Questions and Answers on a Minibinder for a MarR-Family Regulator

The surface covered by this binder is a mixed one. Oily side chains, mostly leucine with a proline and a phenylalanine, lie among charged lysines, arginines and glutamates, and they are spread over helices, strands and the loops between them. The target is a transcriptional regulator of the MarR family, a group of bacterial proteins that bind DNA, from Thioalkalivibrio. The binder is a 69-residue minibinder that lays two helices and a short tail across that surface. Structures and outcomes here are all computed; none of them has been measured.

Target sequence: MPEATTQPEPLKTLPEETRLQALRLLAENPELTQRELADELGISLGATNYVLRALIDQGWVKAENFRKSHRKRAYLYLLTPAGLAEKLRVTRAFLALKQAKYRAIEQEIETLRRELREETGA

Starting binder sequence: DDDDDEADEKDEKIRELRRRAFRKLNQLEEEALARAKSPEEEAIIIKIVSIIKEIITKITITLRNLIHQ

Predicted starting complex, target first:
Amino acid sequence: MPEATTQPEPLKTLPEETRLQALRLLAENPELTQRELADELGISLGATNYVLRALIDQGWVKAENFRKSHRKRAYLYLLTPAGLAEKLRVTRAFLALKQAKYRAIEQEIETLRRELREETGA
Amino acid sequence: DDDDDEADEKDEKIRELRRRAFRKLNQLEEEALARAKSPEEEAIIIKIVSIIKEIITKITITLRNLIHQ
Repeated sequence: MPEATTQPEPLKTLPEETRLQALRLLAENPELTQRELADELGISLGATNYVLRALIDQGWVKAENFRKSHRKRAYLYLLTPAGLAEKLRVTRAFLALKQAKYRAIEQEIETLRRELREETGA
Repeated sequence: DDDDDEADEKDEKIRELRRRAFRKLNQLEEEALARAKSPEEEAIIIKIVSIIKEIITKITITLRNLIHQ
């Protein structure tokens, strides 16, 4: 993660989930255009550009250009080894968070079920 | 014209092949990481996947550059 106060602040002002989703999408398809990536992330093209630049500046993504037609060039956005490692680290962190939330919901459901059984004479 | 249509067709075929390769690599990575027994094994898996993806990417760039010379 870039440092907050001396860098562009999009990573700190965007949900960590959005940054993880960007890494996941690019791991599946490095050919996504910025417009396609924005559509998948559900954010603006400007915000997407900022996220992508931040990922590149962090060393998690690199851009490779190529000829798309005789006169046009395009980019591939490939995760670096550091980017793949970061994707794994953040995925595990979010999984742990989701599992904790799931267990809390399970406990609440069981409490409600028990209350219903006690009220109906079970 | 005909040249543009042929180039577009070749380009789409290259994209589809790369897409299939990346899907398979991602599946294998997930399976390998699930079986990994140490952070060291995980790092090796990540490095290997990265190298293979980089090789595939260089091949696709080379092919697409040749189509559009």

In the starting model, helix 1 of the binder runs past target residues A27 to E31, with R15, R18, F22 and N26 facing them. Helix 2 lies over P81, L84 and A85 through its I46, and over F66 and L76 through its I61. The binder's H68, in the tail, rests on the target's R67, K68 and S69. Each mutant below is compared with the best design so far, which at first is this starting design.

1. What does the edit R to K at position 64 do? R64 is on helix 2 of the binder, where it forms a salt bridge with the target's E31 and lies against F66.
Result: The edit is disfavored by the calculation, and the starting design remains the best so far. The model gives no dependable placement for K64. Lysine keeps the positive charge but lacks arginine's flat, broad end group, which may suit a spot shared by an acid and an aromatic ring.

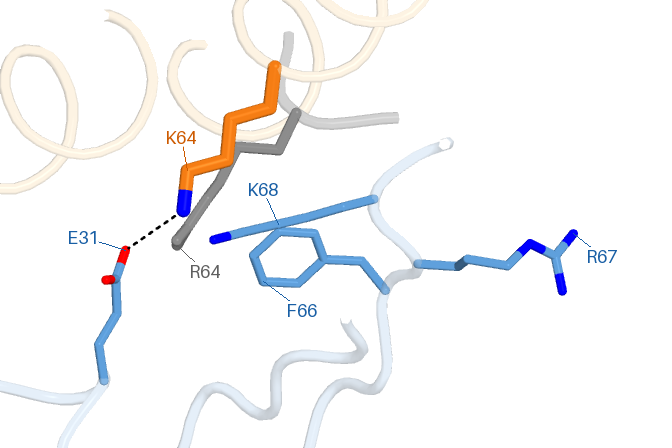
R64 (gray) and K64 (orange) on the binder, near target residues E31, F66, R67 and K68 (blue). Here and below, any dashes link polar atoms that lie close in one sampled model; only those that persist from model to model count as bonds in the text.

2. Can N26 become leucine? This helix 1 residue hydrogen-bonds through its side chain to the backbone of A27 and to E28 on the target. The edit is N to L at position 26.
Result: Predicted affinity is far lower, so the best design so far stands. No trustworthy pose comes with the mutant. Leucine cannot form hydrogen bonds through its side chain, and the loss of both is a plausible reason.

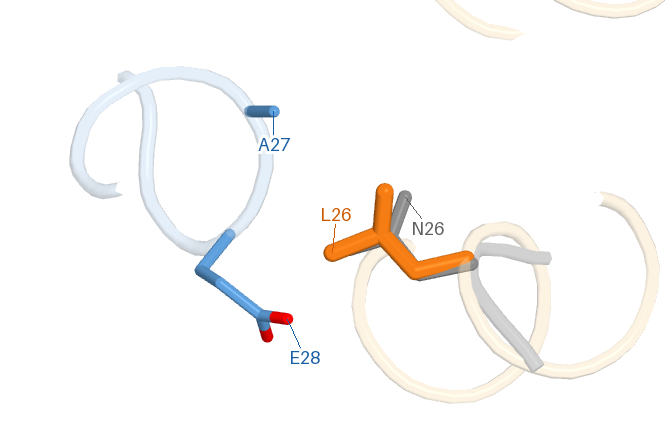
N26L, laid onto the earlier design's pose, beside target residues A27 and E28.

3. What follows from two edits together, E to D at position 29 and E to K at position 42? E29, on helix 1, only grazes the target's L84. E42, on helix 2, forms a salt bridge with R92.
Result: The pair is expected to hurt binding badly and is not carried forward. Neither new residue has a reliable position. K42 would put a positive charge where a negative one had faced R92, a likely problem, though the test cannot separate the two edits.

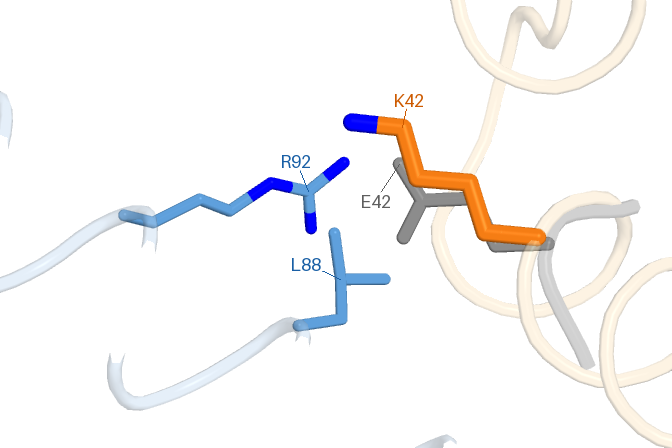
E42K, laid onto the earlier design's pose, near target residues L88 and R92.

4. Would larger aromatic rings serve helix 1? The edits are R to Y at position 15 and L to F at position 33. R15 lies on the target's E31 and pairs with its charge, while L33 rests on L88.
Result: The predicted effect is strongly negative, and the best design so far is kept. The mutant has no settled pose. Tyrosine cannot replace arginine's charge beside E31, which may contribute, but the share of each edit is unknown.

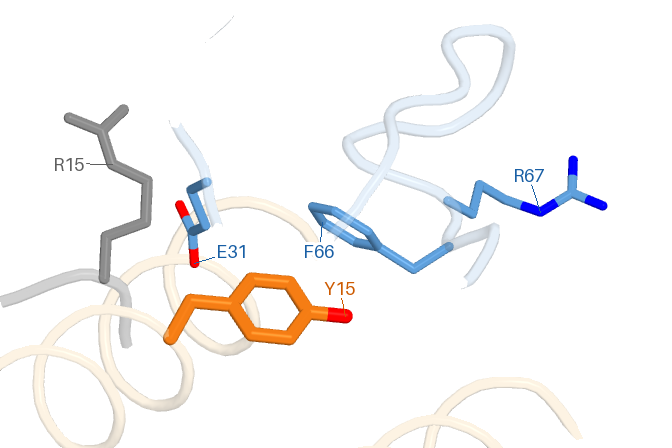
R15Y on the binder, near target residues E31, F66 and R67.

5. What if R18 becomes serine while E42 becomes arginine? R18 hydrogen-bonds to the target's N29, covers P30 and E31, and forms a salt bridge with E31. E42 pairs with R92.
Result: The calculation sees practically no change, so the mutant does not replace the best design so far. S18 hardly reaches E31, and R42 sits near the like-charged R92. Elsewhere, R15 gains a salt bridge with E36 and a hydrogen bond to the backbone of E31, which may offset the losses.

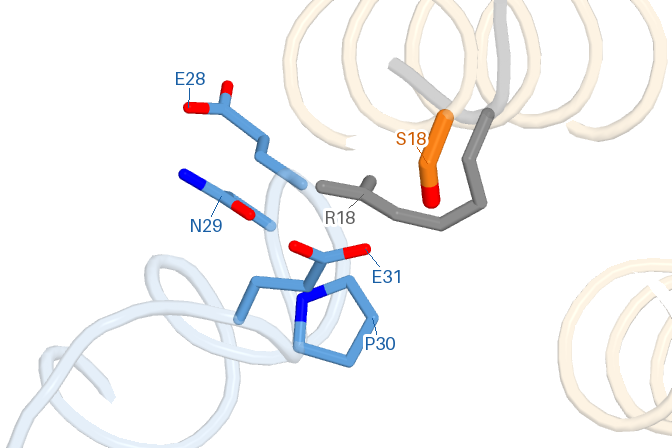
R18S on the binder, near target residues E28, N29, P30 and E31.

6. How does the edit K to Y at position 53 fare? K53, on helix 2, hydrogen-bonds through its side chain to the backbone of the target's A27.
Result: This mutant is expected to reduce affinity, and it is set aside. The model offers no firm position for Y53. Tyrosine is bulkier and uncharged, so it may not fit the space lysine used, but without a clear pose that stays a guess.

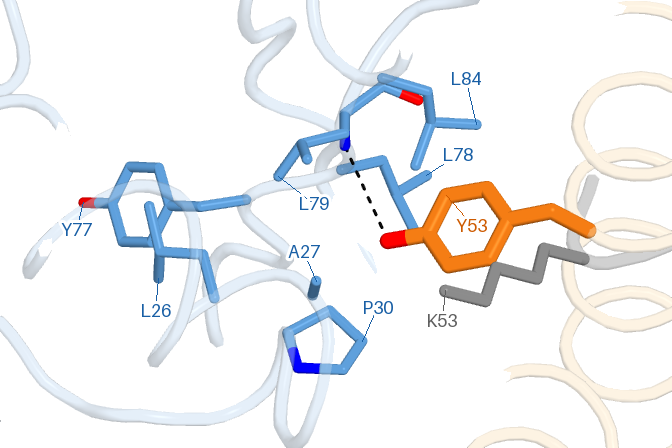
K53Y on the binder, near target residues L26, A27, P30, Y77, L78, L79 and L84.

7. What does tyrosine do at position 18? The edit is R to Y, again replacing the arginine that bonds to N29, covers P30 and E31, and pairs with E31's charge.
Result: The edit is favored by the calculation, and this mutant becomes the best design so far. Y18 still covers P30 and E31, though the bond to N29 and the salt bridge are gone, as are the bonds from N26 to E28 and from K53 to A27. An aromatic ring against a proline is a favorable pairing, which may outweigh them.

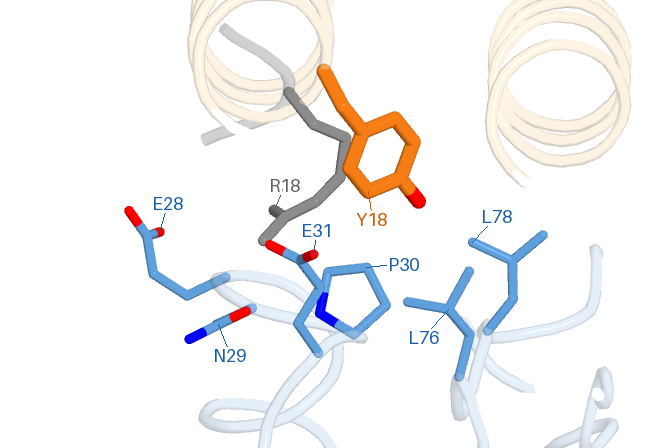
R18Y on the binder, near target residues E28, N29, P30, E31, L76 and L78.

8. Can the oily center be rearranged with F to L at position 22 and T to Y at position 57? F22 of helix 1 lies on the target's P30 and L78. T57 of helix 2 makes only slight contact with L76 and L78.
Result: Predicted affinity is much lower, and the best design so far is unchanged. The mutant lacks a convincing pose. Leucine fills less space than phenylalanine and tyrosine fills more than threonine, so a poorer fit is likely, without showing which edit matters.

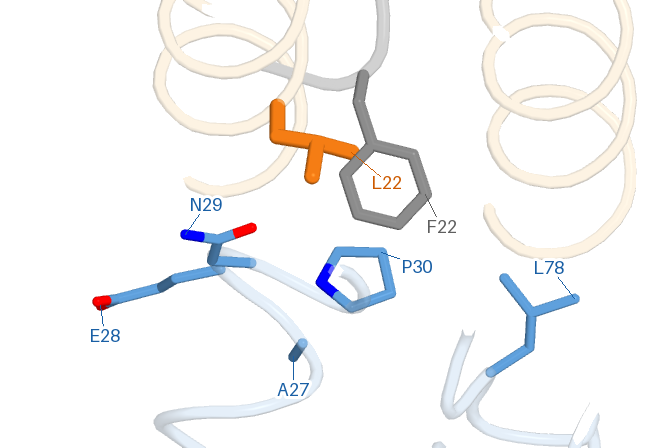
F22L on the binder, near target residues A27, E28, N29, P30 and L78.

9. Are milder swaps tolerated on helix 2? The edits are E to Q at position 42 and I to L at position 46. E42 forms a salt bridge with the target's R92, and I46 covers P81, L84 and A85.
Result: The mutant is predicted to be about level, so the best design so far stays. Q42 hydrogen-bonds to R92 and touches L88, while L46 keeps L84 and A85 but loses P81. Both swaps are close in size, and a polar or oily contact survives at each place.

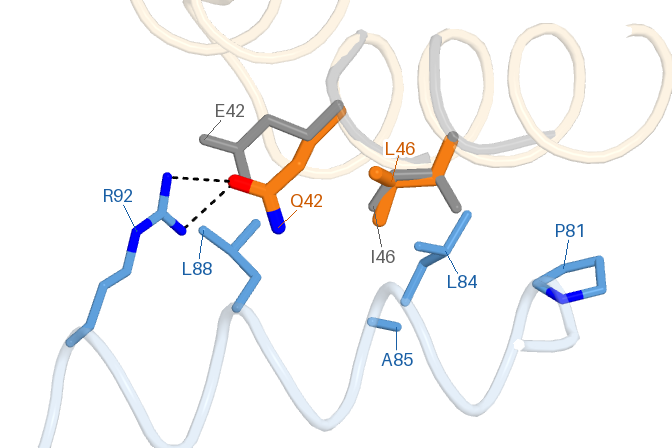
I46L and E42Q on the binder, near target residues P81, L84, A85, L88 and R92.

10. What do two phenylalanines bring, with S to F at position 50 and H to F at position 68? S50, on helix 2, touches the target's P81. H68, in the tail, lies on R67, K68 and S69 and bonds to backbone there.
Result: The pair is expected to help, and it is carried forward as the best design so far. F50 now reaches L78, L79, T80 and P81, and F68 adds H70 to its neighbors. More oily surface buried against leucines and proline is a plausible reason, though the gain cannot be divided between the edits.

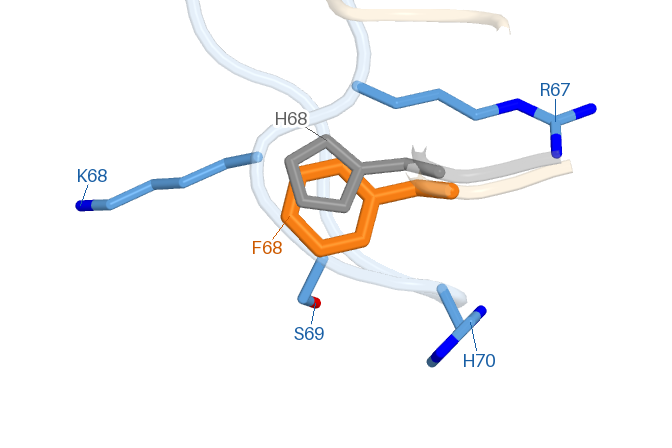
H68F on the binder, near target residues R67, K68, S69 and H70.

11. Does the tail accept more polar residues? The edits are N to Q at position 65 and F to T at position 68. N65 hydrogen-bonds to the backbone of the target's R67, and F68 spreads over R67, K68, S69 and H70.
Result: No real difference is predicted, and the best design so far is retained. Q65 moves to F66, and T68 keeps only a hydrogen bond to the backbone of K68. The contacts shrink, yet the prediction holds steady, and they do not explain why.

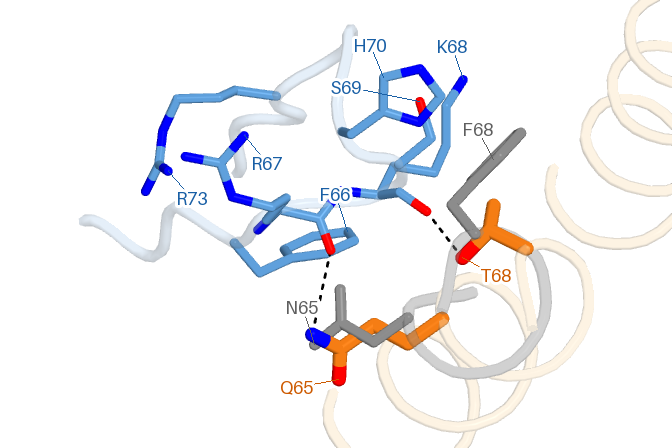
F68T and N65Q on the binder, near target residues F66, R67, K68, S69, H70 and R73.

12. Would an oily side chain suit position 53? The edit is K to M. In the best design so far, K53 makes only slight contact with the target's L78.
Result: The calculation strongly disfavors it, and the mutant is dropped. M53 does lie on L78, and I46 regains A85, but F50 loses L79. That single lost contact seems too small to account for so large a drop, so the cause stays open.

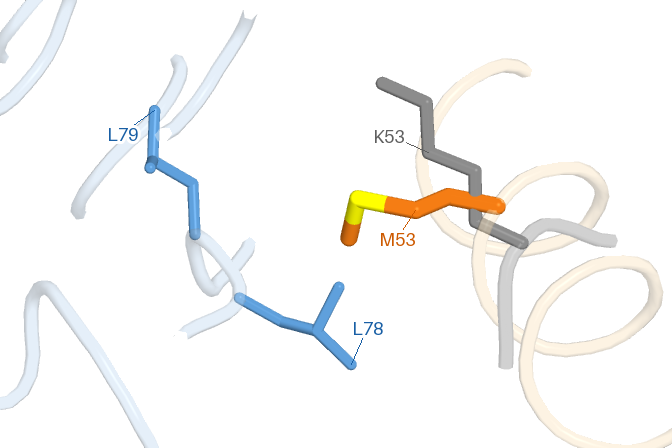
K53M on the binder, near target residues L78 and L79.

13. What happens at a position with no steady contact? The edit is E to D at position 30 on helix 1, where E30 does not settle against any target residue.
Result: Predicted affinity is essentially the same, and the best design so far remains. D30 has no steady contact either. The charge is kept and the side chain merely shortened, so a flat outcome is unsurprising.

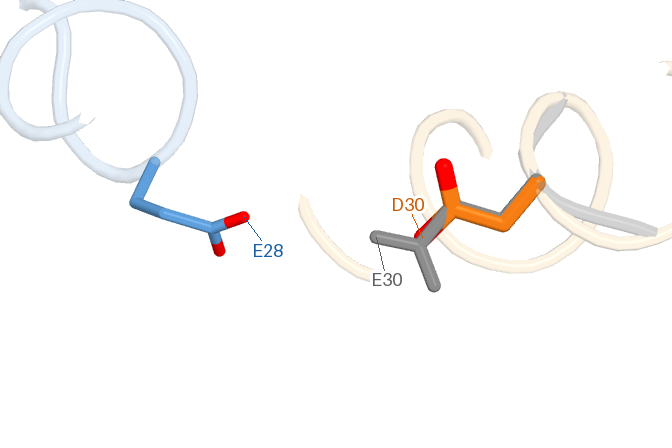
E30D on the binder, near target residue E28.

14. Can F22 carry a hydroxyl group? The edits are F to Y at position 22 and E to S at position 29. F22 lies on the target's P30 and L78, and E29 brushes L84.
Result: The pair is expected to hurt, so it is not kept. Y22 touches the same P30 and L78, while S29 has no steady contact. Tyrosine brings a polar group into an oily place, and that may cost something, but the loss of E29 could also contribute.

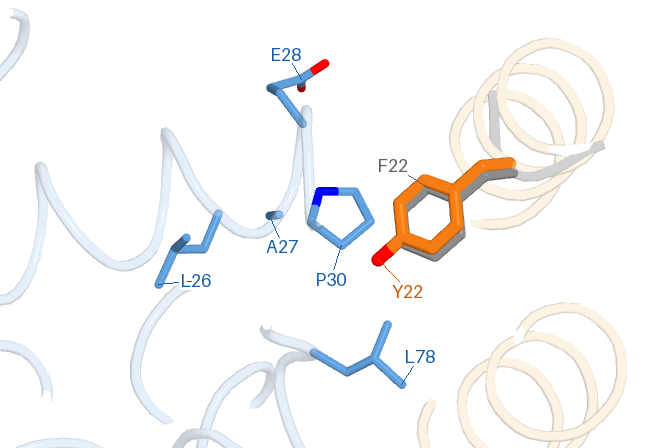
F22Y on the binder, near target residues L26, A27, E28, P30 and L78.

15. How much depends on helix 2 side chains at its two ends? The edits are E to G at position 42 and I to T at position 67. E42 holds its salt bridge with the target's R92, and I67 lies just within reach of H70.
Result: The predicted effect is negative and large, leaving the best design so far in place. Neither G42 nor T67 makes a steady contact, and F68 lets go of H70. Glycine removes the charge facing R92 and also tends to loosen helices, a likely but unproven cause.

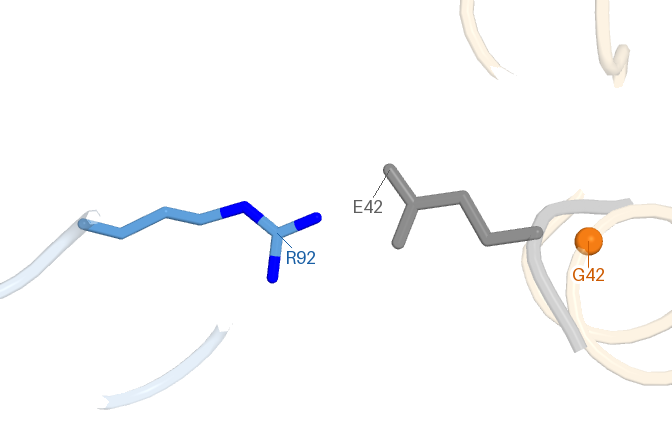
E42G on the binder, near target residue R92.

16. Is tyrosine an alternative to phenylalanine at position 68? The edits are F to Y there and D to N at position 4. F68 covers R67, K68, S69 and H70 on the target, and D4 barely meets H70.
Result: The two designs come out nearly even, so the best design so far is not replaced. Y68 covers the same four residues, and N4 is as marginal as D4 was. Keeping the aromatic ring probably preserves most of the tail's contact.

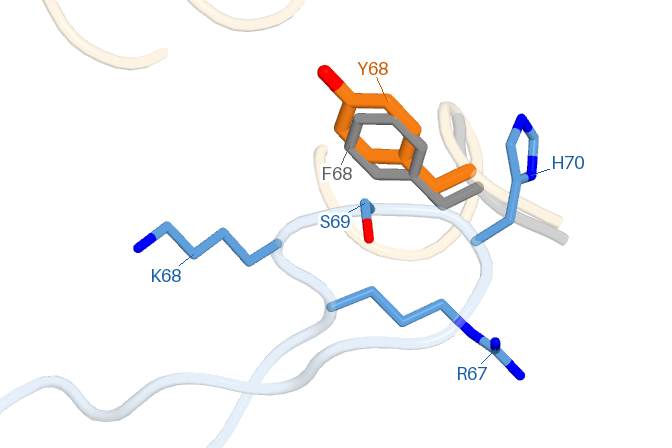
F68Y on the binder, near target residues R67, K68, S69 and H70.

17. What does histidine do at position 26? The edit is N to H, where N26 hydrogen-bonds to the backbone of the target's A27.
Result: The calculation registers no meaningful shift, and the best design so far continues. H26 retains the hydrogen bond to A27 and also rests on A27 and E28. It can replace asparagine's polar role, which fits an even result.

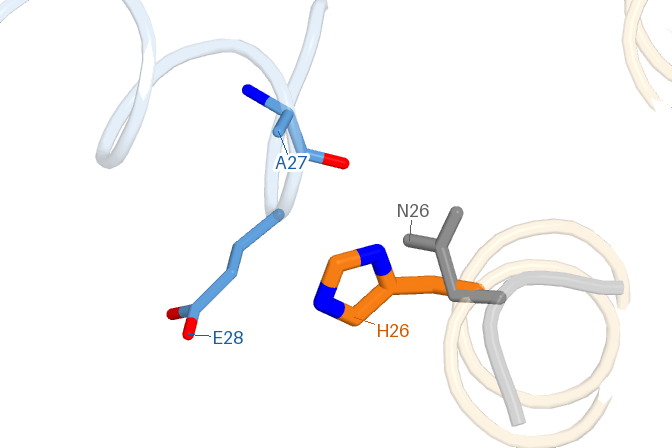
N26H on the binder, near target residues A27 and E28.

18. What if a charge is reversed on helix 2 while the tail loses its ring? The edits are E to R at position 54 and F to L at position 68. E54 pairs with the target's K62 but sits near the like-charged E64. F68 covers R67 through H70.
Result: Predicted affinity is lower, and the mutant is passed over. R54 bonds to the backbone of L79, L68 keeps only K68, and the whole pose shifts, with the E42 salt bridge to R92 lost. Giving up the charge pairing with K62 may matter, but the edits cannot be separated.

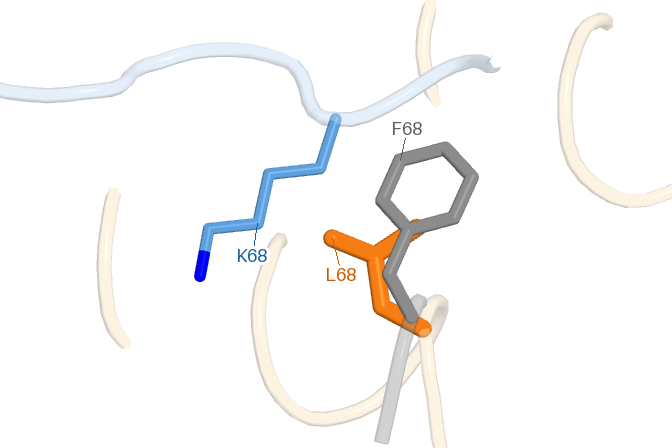
F68L, with the old binder laid onto the new pose, near target residue K68.

19. What happens when positions 26 and 53 both turn oily? The edits are N to V at position 26 and K to M at position 53. N26 bonds to the backbone of the target's A27, and K53 barely touches L78.
Result: The combination is expected to enhance affinity, and it becomes the best design so far. V26 lies on A27 and E28, and M53 covers L78 and L84. D11 also gains a salt bridge with K68, and R15 one with E36. The added oily contact may help, but V26 was never tried alone, so its share is unknown.

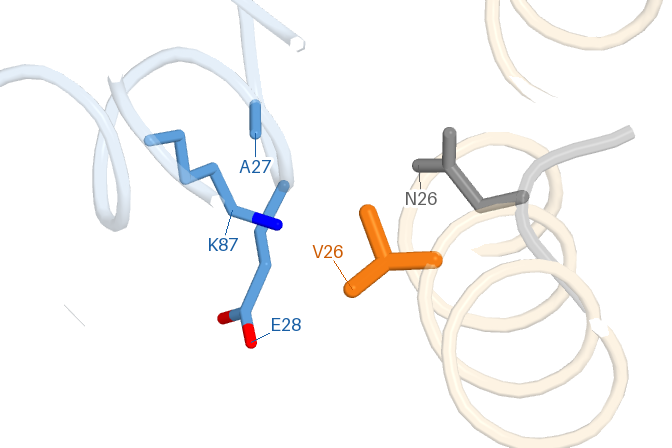
N26V on the binder, near target residues A27, E28 and K87.

The last mutant is the overall best. It differs from the start by R18Y, N26V, S50F, K53M and H68F, and its predicted affinity is far higher, with a confidently modelled interface.

Final binder sequence: DDDDDEADEKDEKIRELYRRAFRKLVQLEEEALARAKSPEEEAIIIKIVFIIMEIITKITITLRNLIFQ

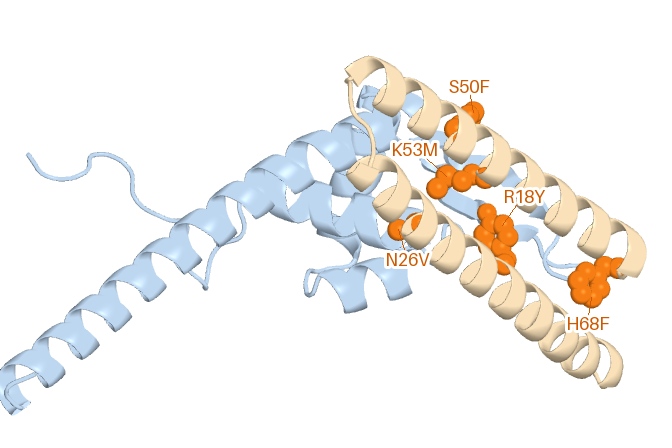
The whole final complex, with the target pale blue, the binder pale orange, and side chains that differ from the start as orange spheres.

What does this target want from a binder? The predictions favor an oily and aromatic core ringed by matched charges. On helix 1, position 18 favors tyrosine over P30 and E31, and position 22 is best left as phenylalanine on P30 and L78, since both pairs of edits that changed it lost. On helix 2, isoleucine or leucine seems to serve at position 46, and phenylalanine at position 50 reaches L79 to P81, though it was tested only alongside the tail edit. In the tail, an aromatic residue at position 68 gives broad contact, yet threonine there, paired with another edit, came out level, so the ring is not clearly essential.

Charges belong around that core. Arginine at position 64 meets E31 and F66 and is preferred to lysine. Glutamate at position 42 faces R92, and glutamate at position 54 faces K62; replacements at 42 ranged from level to far worse, always with a second edit present. Positions 26 and 53 should be chosen together: methionine at 53 is predicted to fail beside asparagine but to succeed beside valine, while leucine at 26 did badly in the starting design. The predictions advise against judging an oily swap by its own contacts alone, and against stripping the charged side chains at the rim without a replacement contact.